Designing a minibinder against a subtilisin inhibitor domain

The target was a subtilisin inhibitor domain-containing protein from Nocardiopsaceae, and its sequence may represent just one domain of that protein.

Target sequence: MRRTRSLLRPVLVAASAGLLLVAPGAHPVRAPASALHLSVAERGEEELTEATLTCAPAGGSHPRAAAACETLRQVHGRFGDLPTTGDPCTMEYRPTVGEVTGHWLGEPVRFRHTYENPCLAARESGGVLALAPRPDGPT

Starting binder, 72 residues: QPYYALVDKDGNIFVNEDYLRRHPEYRDSVERALAAHYRRHGVTEYYVRRDGGWYLYDPDTDELRPAERPAQ

Structure prediction before any mutation:
Amino acid sequence: MRRTRSLLRPVLVAASAGLLLVAPGAHPVRAPASALHLSVAERGEEELTEATLTCAPAGGSHPRAAAACETLRQVHGRFGDLPTTGDPCTMEYRPTVGEVTGHWLGEPVRFRHTYENPCLAARESGGVLALAPRPDGPT
Amino acid sequence: QPYYALVDKDGNIFVNEDYLRRHPEYRDSVERALAAHYRRHGVTEYYVRRDGGWYLYDPDTDELRPAERPAQ
Repeated sequence: MRRTRSLLRPVLVAASAGLLLVAPGAHPVRAPASALHLSVAERGEEELTEATLTCAPAGGSHPRAAAACETLRQVHGRFGDLPTTGDPCTMEYRPTVGEVTGHWLGEPVRFRHTYENPCLAARESGGVLALAPRPDGPT
Repeated sequence: QPYYALVDKDGNIFVNEDYLRRHPEYRDSVERALAAHYRRHGVTEYYVRRDGGWYLYDPDTDELRPAERPAQ
């Protein structure tokens, strides 16, 4: 009797679940071409704002996933080349770390940058690091 | 609320020196943000509100000249 830890068991169980498992569709759930984890955090604060972003198809918890994906497509997934958006910002020093990990079209992405404040993080990432929901919502 | 400094829709930077004189506690924060901004984007002229007038400041040459009131 034992226990267990057959570490090998998880492998077998995954295989037995049949995939898509019990999902009836023969259509494979289309894995997104890109999948990213995004965060912004002010230095000296413990709280950060996070989101997931998938592209092709657009999705995840990003509040404006479709627009973020289009912006990233225009720069070929290069976060360092993201354009500036037009929303005005105050110019105060609240250093804000933006961080991105994951893959863009199969290639690893790792991006980390410190912006002058949270508003500038959103503005200078083309809205891709605008992770907070808008007050008036998506209507 | 009065802004001590902002960047607008078109990328113009405005610094309200009249406000900063009345509220000097914000000056260091504004100067740090402007310095970090210039390090990322290079030298950018910006508008200064001072003594009730508008000026355009060039940080590369340290020149200040009267300017038209920017559209807001």

The site on the target comprised loop residues between Thr85 and Tyr93, a strand from His113 to Tyr115, the adjoining Glu116, and a helix bearing Leu120, Arg123 and Glu124. The binder met it mainly with its first strand and second helix. All structures and binding outcomes here came from computational prediction, and none was measured. Each design was made from the running best, initially the starting binder, and compared with it.

1. Val30Ile/Arg40Tyr greatly reduced predicted binding. Both positions lay in the binder's second helix. Val30 had only grazed the target's Met91, whereas Arg40 had hydrogen-bonded to His113 and the Thr114 backbone and formed salt bridges with Glu116 and Glu124. Tyrosine cannot supply that positive charge, but the variant had no reliable placement on the target, and neither change could be blamed individually.

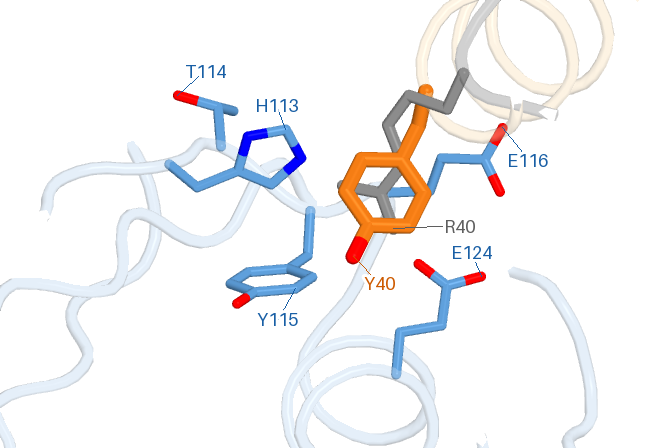
Arg40Tyr near the target's His113, Thr114, Glu116 and Glu124, with the old side chain in gray, the new one in orange and target residues in blue. Dashes in these pictures mark polar contacts in a single prediction; only those that persist from model to model count as bonds in the text.

2. Arg40Tyr/His41Arg was predicted to destabilize the complex severely. The binder's His41 had rested against the target's Glu124 and hydrogen-bonded to it, so this pair altered both of that glutamate's partners. Arginine might have offered a replacement salt bridge, yet no dependable binding mode emerged.

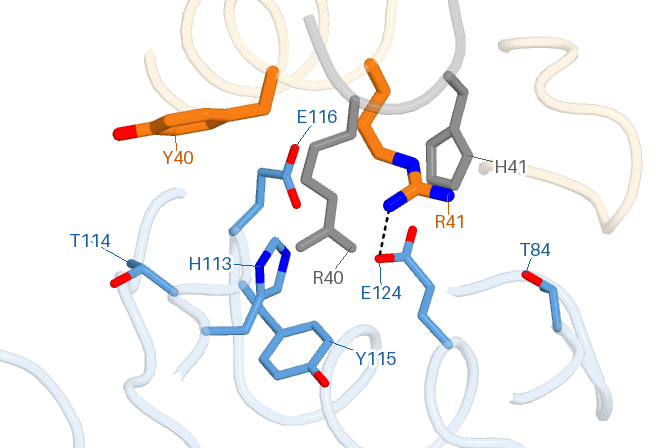
Arg40Tyr/His41Arg beside the target's His113, Thr114, Glu116 and Glu124.

3. Glu68Asp left predicted binding essentially unchanged. Neither residue made lasting contact with the target from this binder loop, so shortening the side chain while keeping its charge probably mattered little. Elsewhere, the binder's Tyr4 stopped packing against Glu92. The change was not retained.

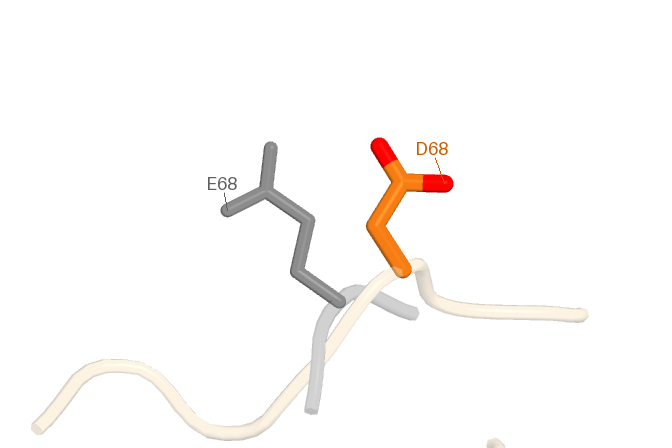
Glu68Asp, with the old binder laid onto the new pose and no target residue close enough to draw.

4. Tyr4Glu was predicted to be harmful. Tyr4, in the loop before the binder's first strand, had lain against the target's Glu92 and hydrogen-bonded to it. The variant's position was uncertain, but losing the aromatic ring was a plausible cause, perhaps compounded by bringing two negative charges together.

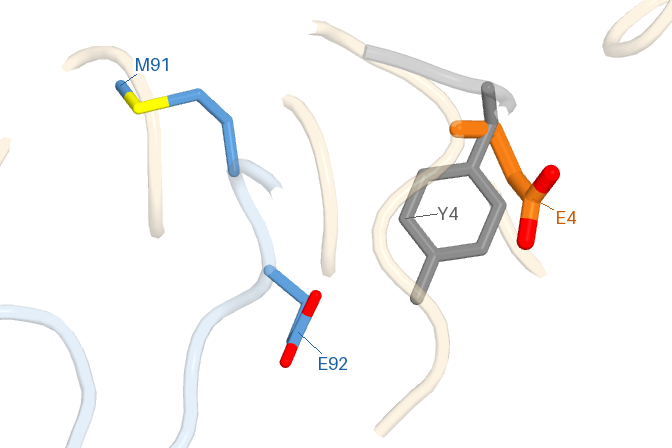
Tyr4Glu near the target's Met91 and Glu92, with the variant laid onto the earlier design's pose.

5. Leu6Met was predicted to be harmless, though it brought no gain. In the binder's first strand, Leu6 had brushed the target's Cys89, Thr90 and Met91, while methionine settled against Pro88. Exchanging similarly sized nonpolar side chains seemed an even trade, and the starting binder remained the running best.

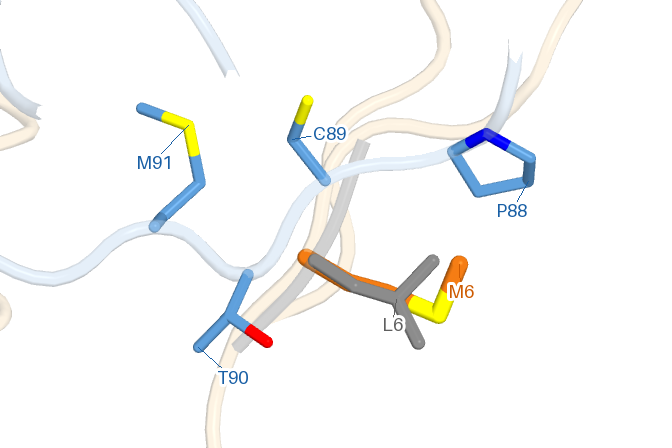
Leu6Met alongside the target's Pro88, Cys89, Thr90 and Met91.

6. Leu6Tyr improved predicted binding and became the running best. Like leucine, tyrosine only skimmed the target's Cys89, Thr90 and Met91, so its own contacts did not explain the gain. The binder's Tyr4 shifted its packing from Glu92 to Thr90, suggesting an indirect effect on how the strand sat.

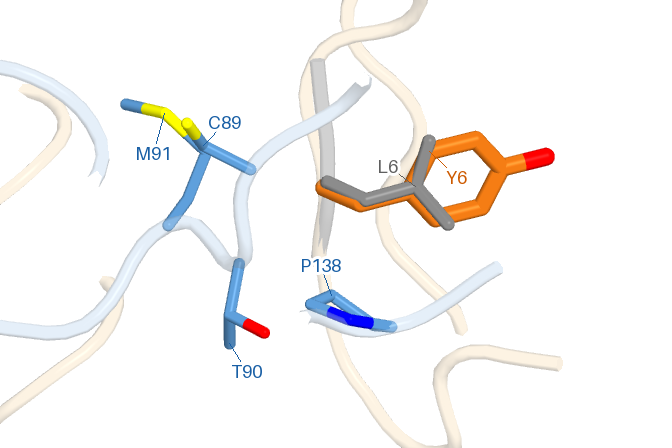
Leu6Tyr alongside the target's Cys89, Thr90 and Met91.

7. With Asp10Glu/Ala33Phe, predicted binding was sharply reduced. The binder's loop residue Asp10 had been at the fringe of the target's Arg123, while Ala33, in the second helix, had nestled against Met91, Glu92 and Tyr93. The variant found no convincing placement. A phenyl ring may have been too bulky for the space alanine filled, although that change was not tested alone.

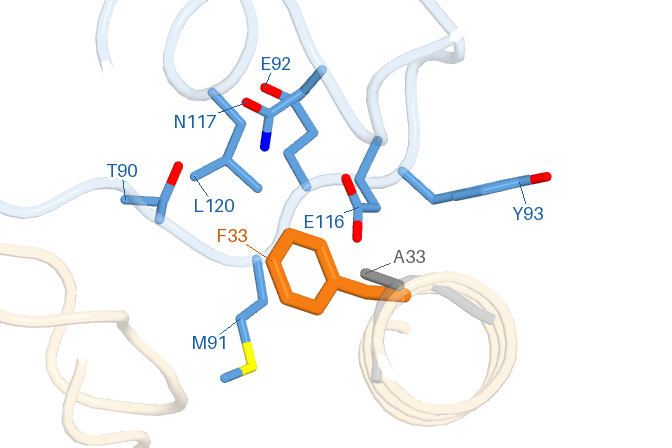
Ala33Phe among the target's Met91, Glu92, Tyr93 and Glu116.

8. Val7Ile/Lys9Arg was predicted to stabilize the complex, and both changes were carried forward. In the binder's first strand, Ile7 preserved valine's backbone hydrogen bond with the target's Cys89 and its packing against Cys89, Met91 and Arg123. In the following loop, Lys9 had only approached Gly86, Pro88 and Arg123, whereas Arg9 lay against Gly86 and Pro88. Isoleucine's extra carbon and arginine's broad, flat end could each have improved the fit.

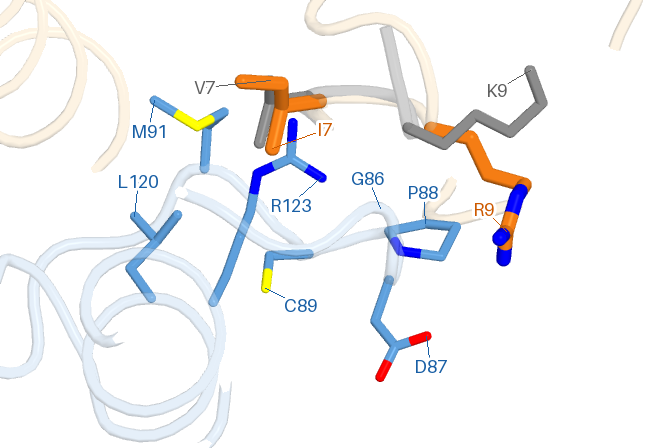
Val7Ile/Lys9Arg near the target's Gly86, Pro88, Cys89, Met91 and Arg123.

9. Tyr6His/Ile13Leu was predicted to be very harmful. The binder's Tyr6 had made only glancing contacts, while Ile13, in the second strand, had pressed against the target's Met91. The variant could not be placed with confidence. Either the smaller, more polar ring or leucine's different branching might have disturbed the strands' arrangement around Met91.

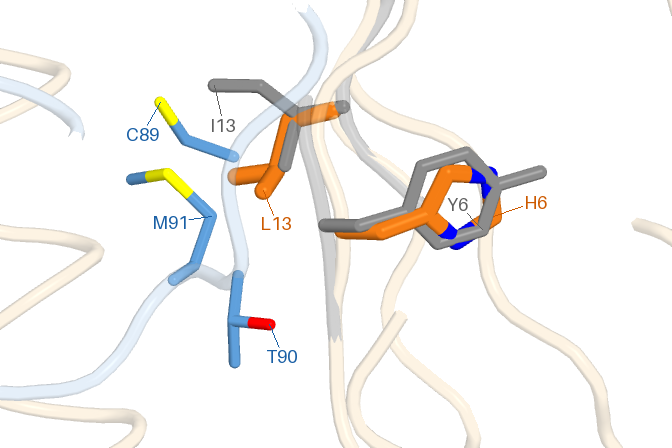
Tyr6His/Ile13Leu near the target's Cys89, Thr90 and Met91, with the variant laid onto the earlier design's pose.

10. Ala5Phe/His41Asp caused a large reduction in predicted binding. Ala5, in the binder's first strand, had shared a backbone hydrogen bond with the target's Met91, and His41 had engaged Glu124. No trustworthy arrangement remained. Phenylalanine could have crowded the paired backbones, and aspartate could have repelled Glu124, but the two effects were not separable.

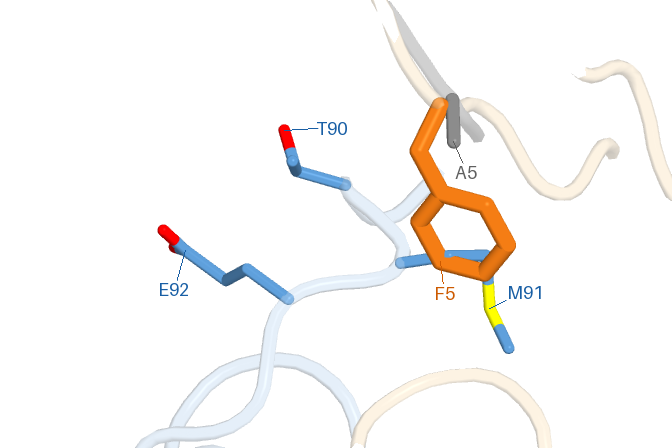
Ala5Phe near the target's Thr90, Met91 and Glu92, with the variant laid onto the earlier design's pose.

11. Arg40Tyr/Thr44Gly was predicted to be helpful and became the running best. By this point the binder's Arg40 held just a hydrogen bond to the target's His113 and a salt bridge to Glu124. Tyr40 instead spread across His113, Thr114 and Glu116 and hydrogen-bonded to the Thr114 backbone. The binder's His37 gained a hydrogen bond to Glu116, while His41 lost its hold on Glu124. Loop position 44 had no persistent target contact before or after, though glycine might have let the helix end adjust. Since Arg40Tyr also appeared in designs 1 and 2, its value seemed to depend on the accompanying changes or the evolved background.

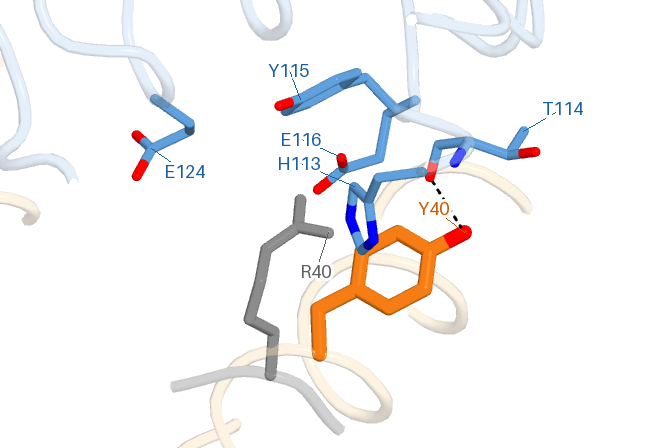
Arg40Tyr beside the target's His113, Thr114, Glu116 and Glu124.

12. Ser29Met/His37Phe was predicted to destabilize the complex strongly. In the binder's second helix, Ser29 had hydrogen-bonded to the target's Tyr93 backbone, but Met29 kept no stable contact. Phe37 retained histidine's packing against Met91 and reached Leu120, yet could not hydrogen-bond to Glu116. The binder shifted: Tyr4 moved from Thr90 to Met91 and Glu92, Asp8 lost its backbone hydrogen bond to Arg123, and Arg9 left Gly86. The added nonpolar contact apparently did not compensate for the lost polar anchors.

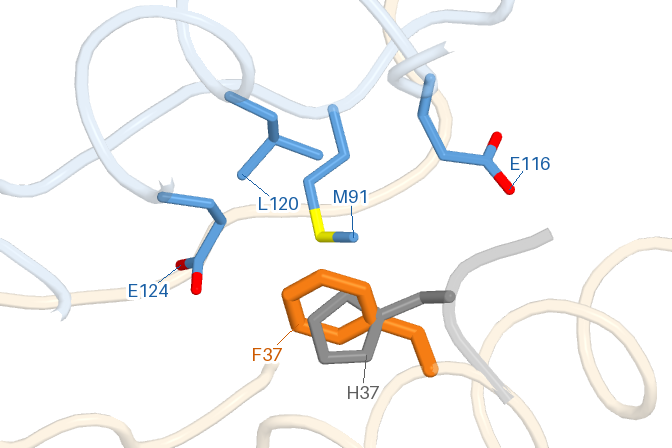
His37Phe among the target's Met91, Glu116, Leu120 and Glu124.

13. Ala5Gly reduced predicted binding drastically. The binder's Ala5 had paired with the backbone of the target's Met91, and without it the complex had no well-defined geometry. Glycine can form the same hydrogen bond, so the likely cost was greater strand flexibility or the missing methyl group. Together with design 10, this suggested a narrow tolerance for size.

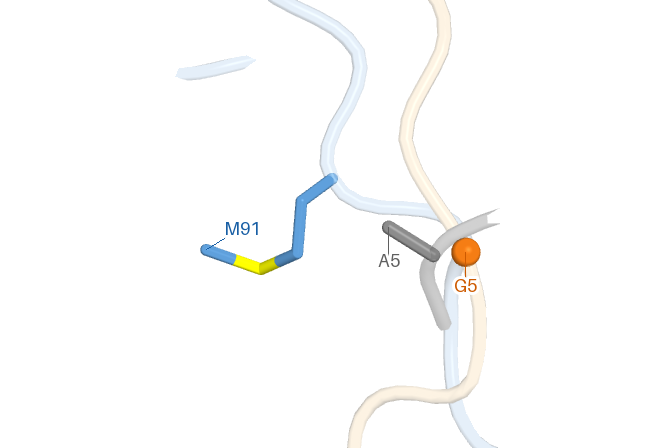
Ala5Gly next to the target's Met91.

14. Predicted binding was reduced by Tyr6Met. Methionine lightly touched the same target residues as tyrosine, plus Pro88. The binder's Tyr4 regained its contacts with Glu92 and Leu34 met Met91, but Ile13 lost its packing against Met91. This agreed with designs 5 and 6, in which methionine matched leucine and tyrosine surpassed it, possibly by positioning neighboring residues.

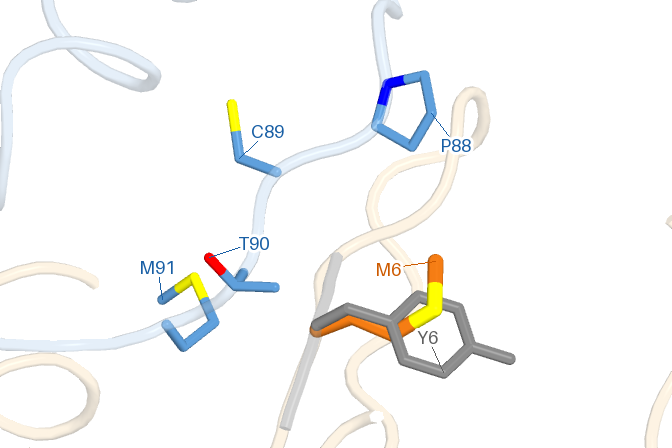
Tyr6Met alongside the target's Pro88, Cys89, Thr90 and Met91.

15. Ala5Gly/Tyr6Met was predicted to be highly harmful. It replaced both the binder residue paired with the target's Met91 backbone and the adjacent tyrosine, leaving the placement unresolved. Each change had been unfavorable alone, and glycine had been sufficient for a large loss.

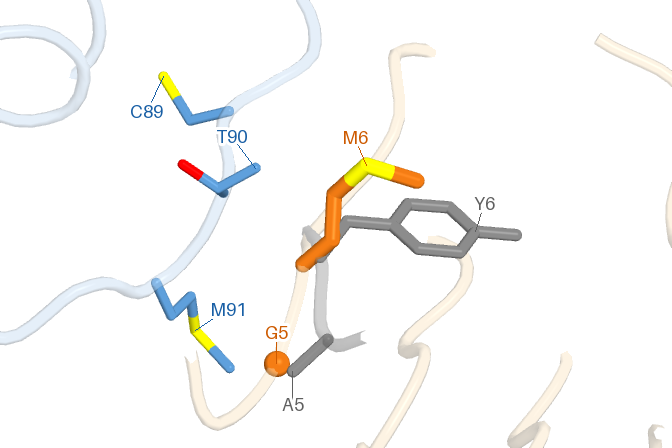
Ala5Gly/Tyr6Met near the target's Cys89, Thr90 and Met91.

16. Tyr4Gln greatly reduced predicted binding. Glutamine still rested against the target's Thr90, as tyrosine had, and the binder even gained packing of Leu34 against Met91 and His41 against Glu124. These contacts did not account for the loss. Since both neutral glutamine and charged glutamate fared poorly here, the aromatic ring probably mattered.

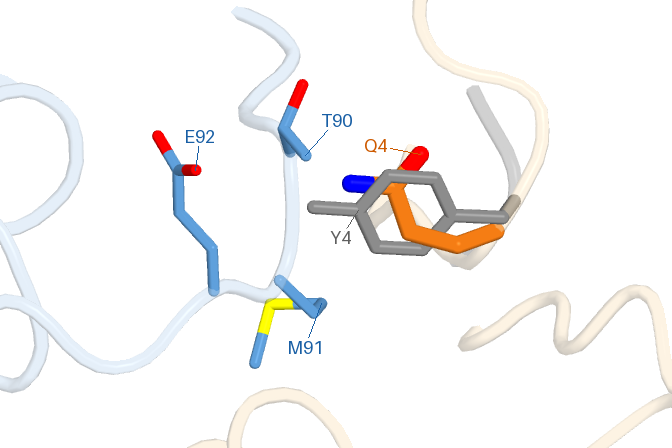
Tyr4Gln near the target's Thr90, Met91 and Glu92.

The overall best was design 11, carrying Leu6Tyr/Val7Ile/Lys9Arg/Arg40Tyr/Thr44Gly. Its predicted binding was greatly improved over the start, and its interface was modelled with confidence.

Final binder: QPYYAYIDRDGNIFVNEDYLRRHPEYRDSVERALAAHYRYHGVGEYYVRRDGGWYLYDPDTDELRPAERPAQ

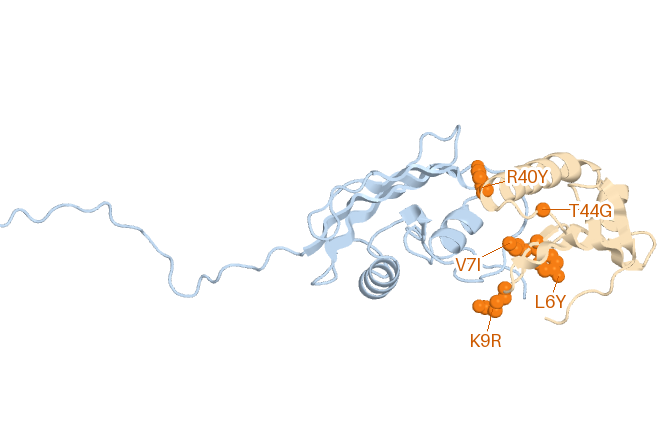
The whole final complex, with the target in pale blue, the binder in pale orange and side chains that differ from the start as orange spheres.

For this target, the predictions favored a binder strand that paired through Ala5 and Ile7 with the backbone of the target's Met91 and Cys89, with the Asp8 backbone holding Arg123. Binder residues Ile7, Ile13, Ala33 and His37 gathered around Met91. Alanine was preferred at position 5 and tyrosine at 4 and 6, while Arg9 covered the target's Gly86.

Along the binder's helix, the predictions favored small residues facing the target's Tyr93, namely Ser29 and Ala33, with Arg32 lying against it. They also favored a hydrogen-bonding His37 opposite Glu116 and, in the company of Gly44, a tyrosine at 40 across His113, Thr114 and Glu116. The clearest things to avoid were glycine at 5, glutamate or glutamine at 4, and methionine in place of Tyr6. On weaker evidence from paired changes, the predictions also disfavored bulk at 5 or 33, nonpolar replacements at 29 and 37, and an acid at 41 facing the target's Glu124.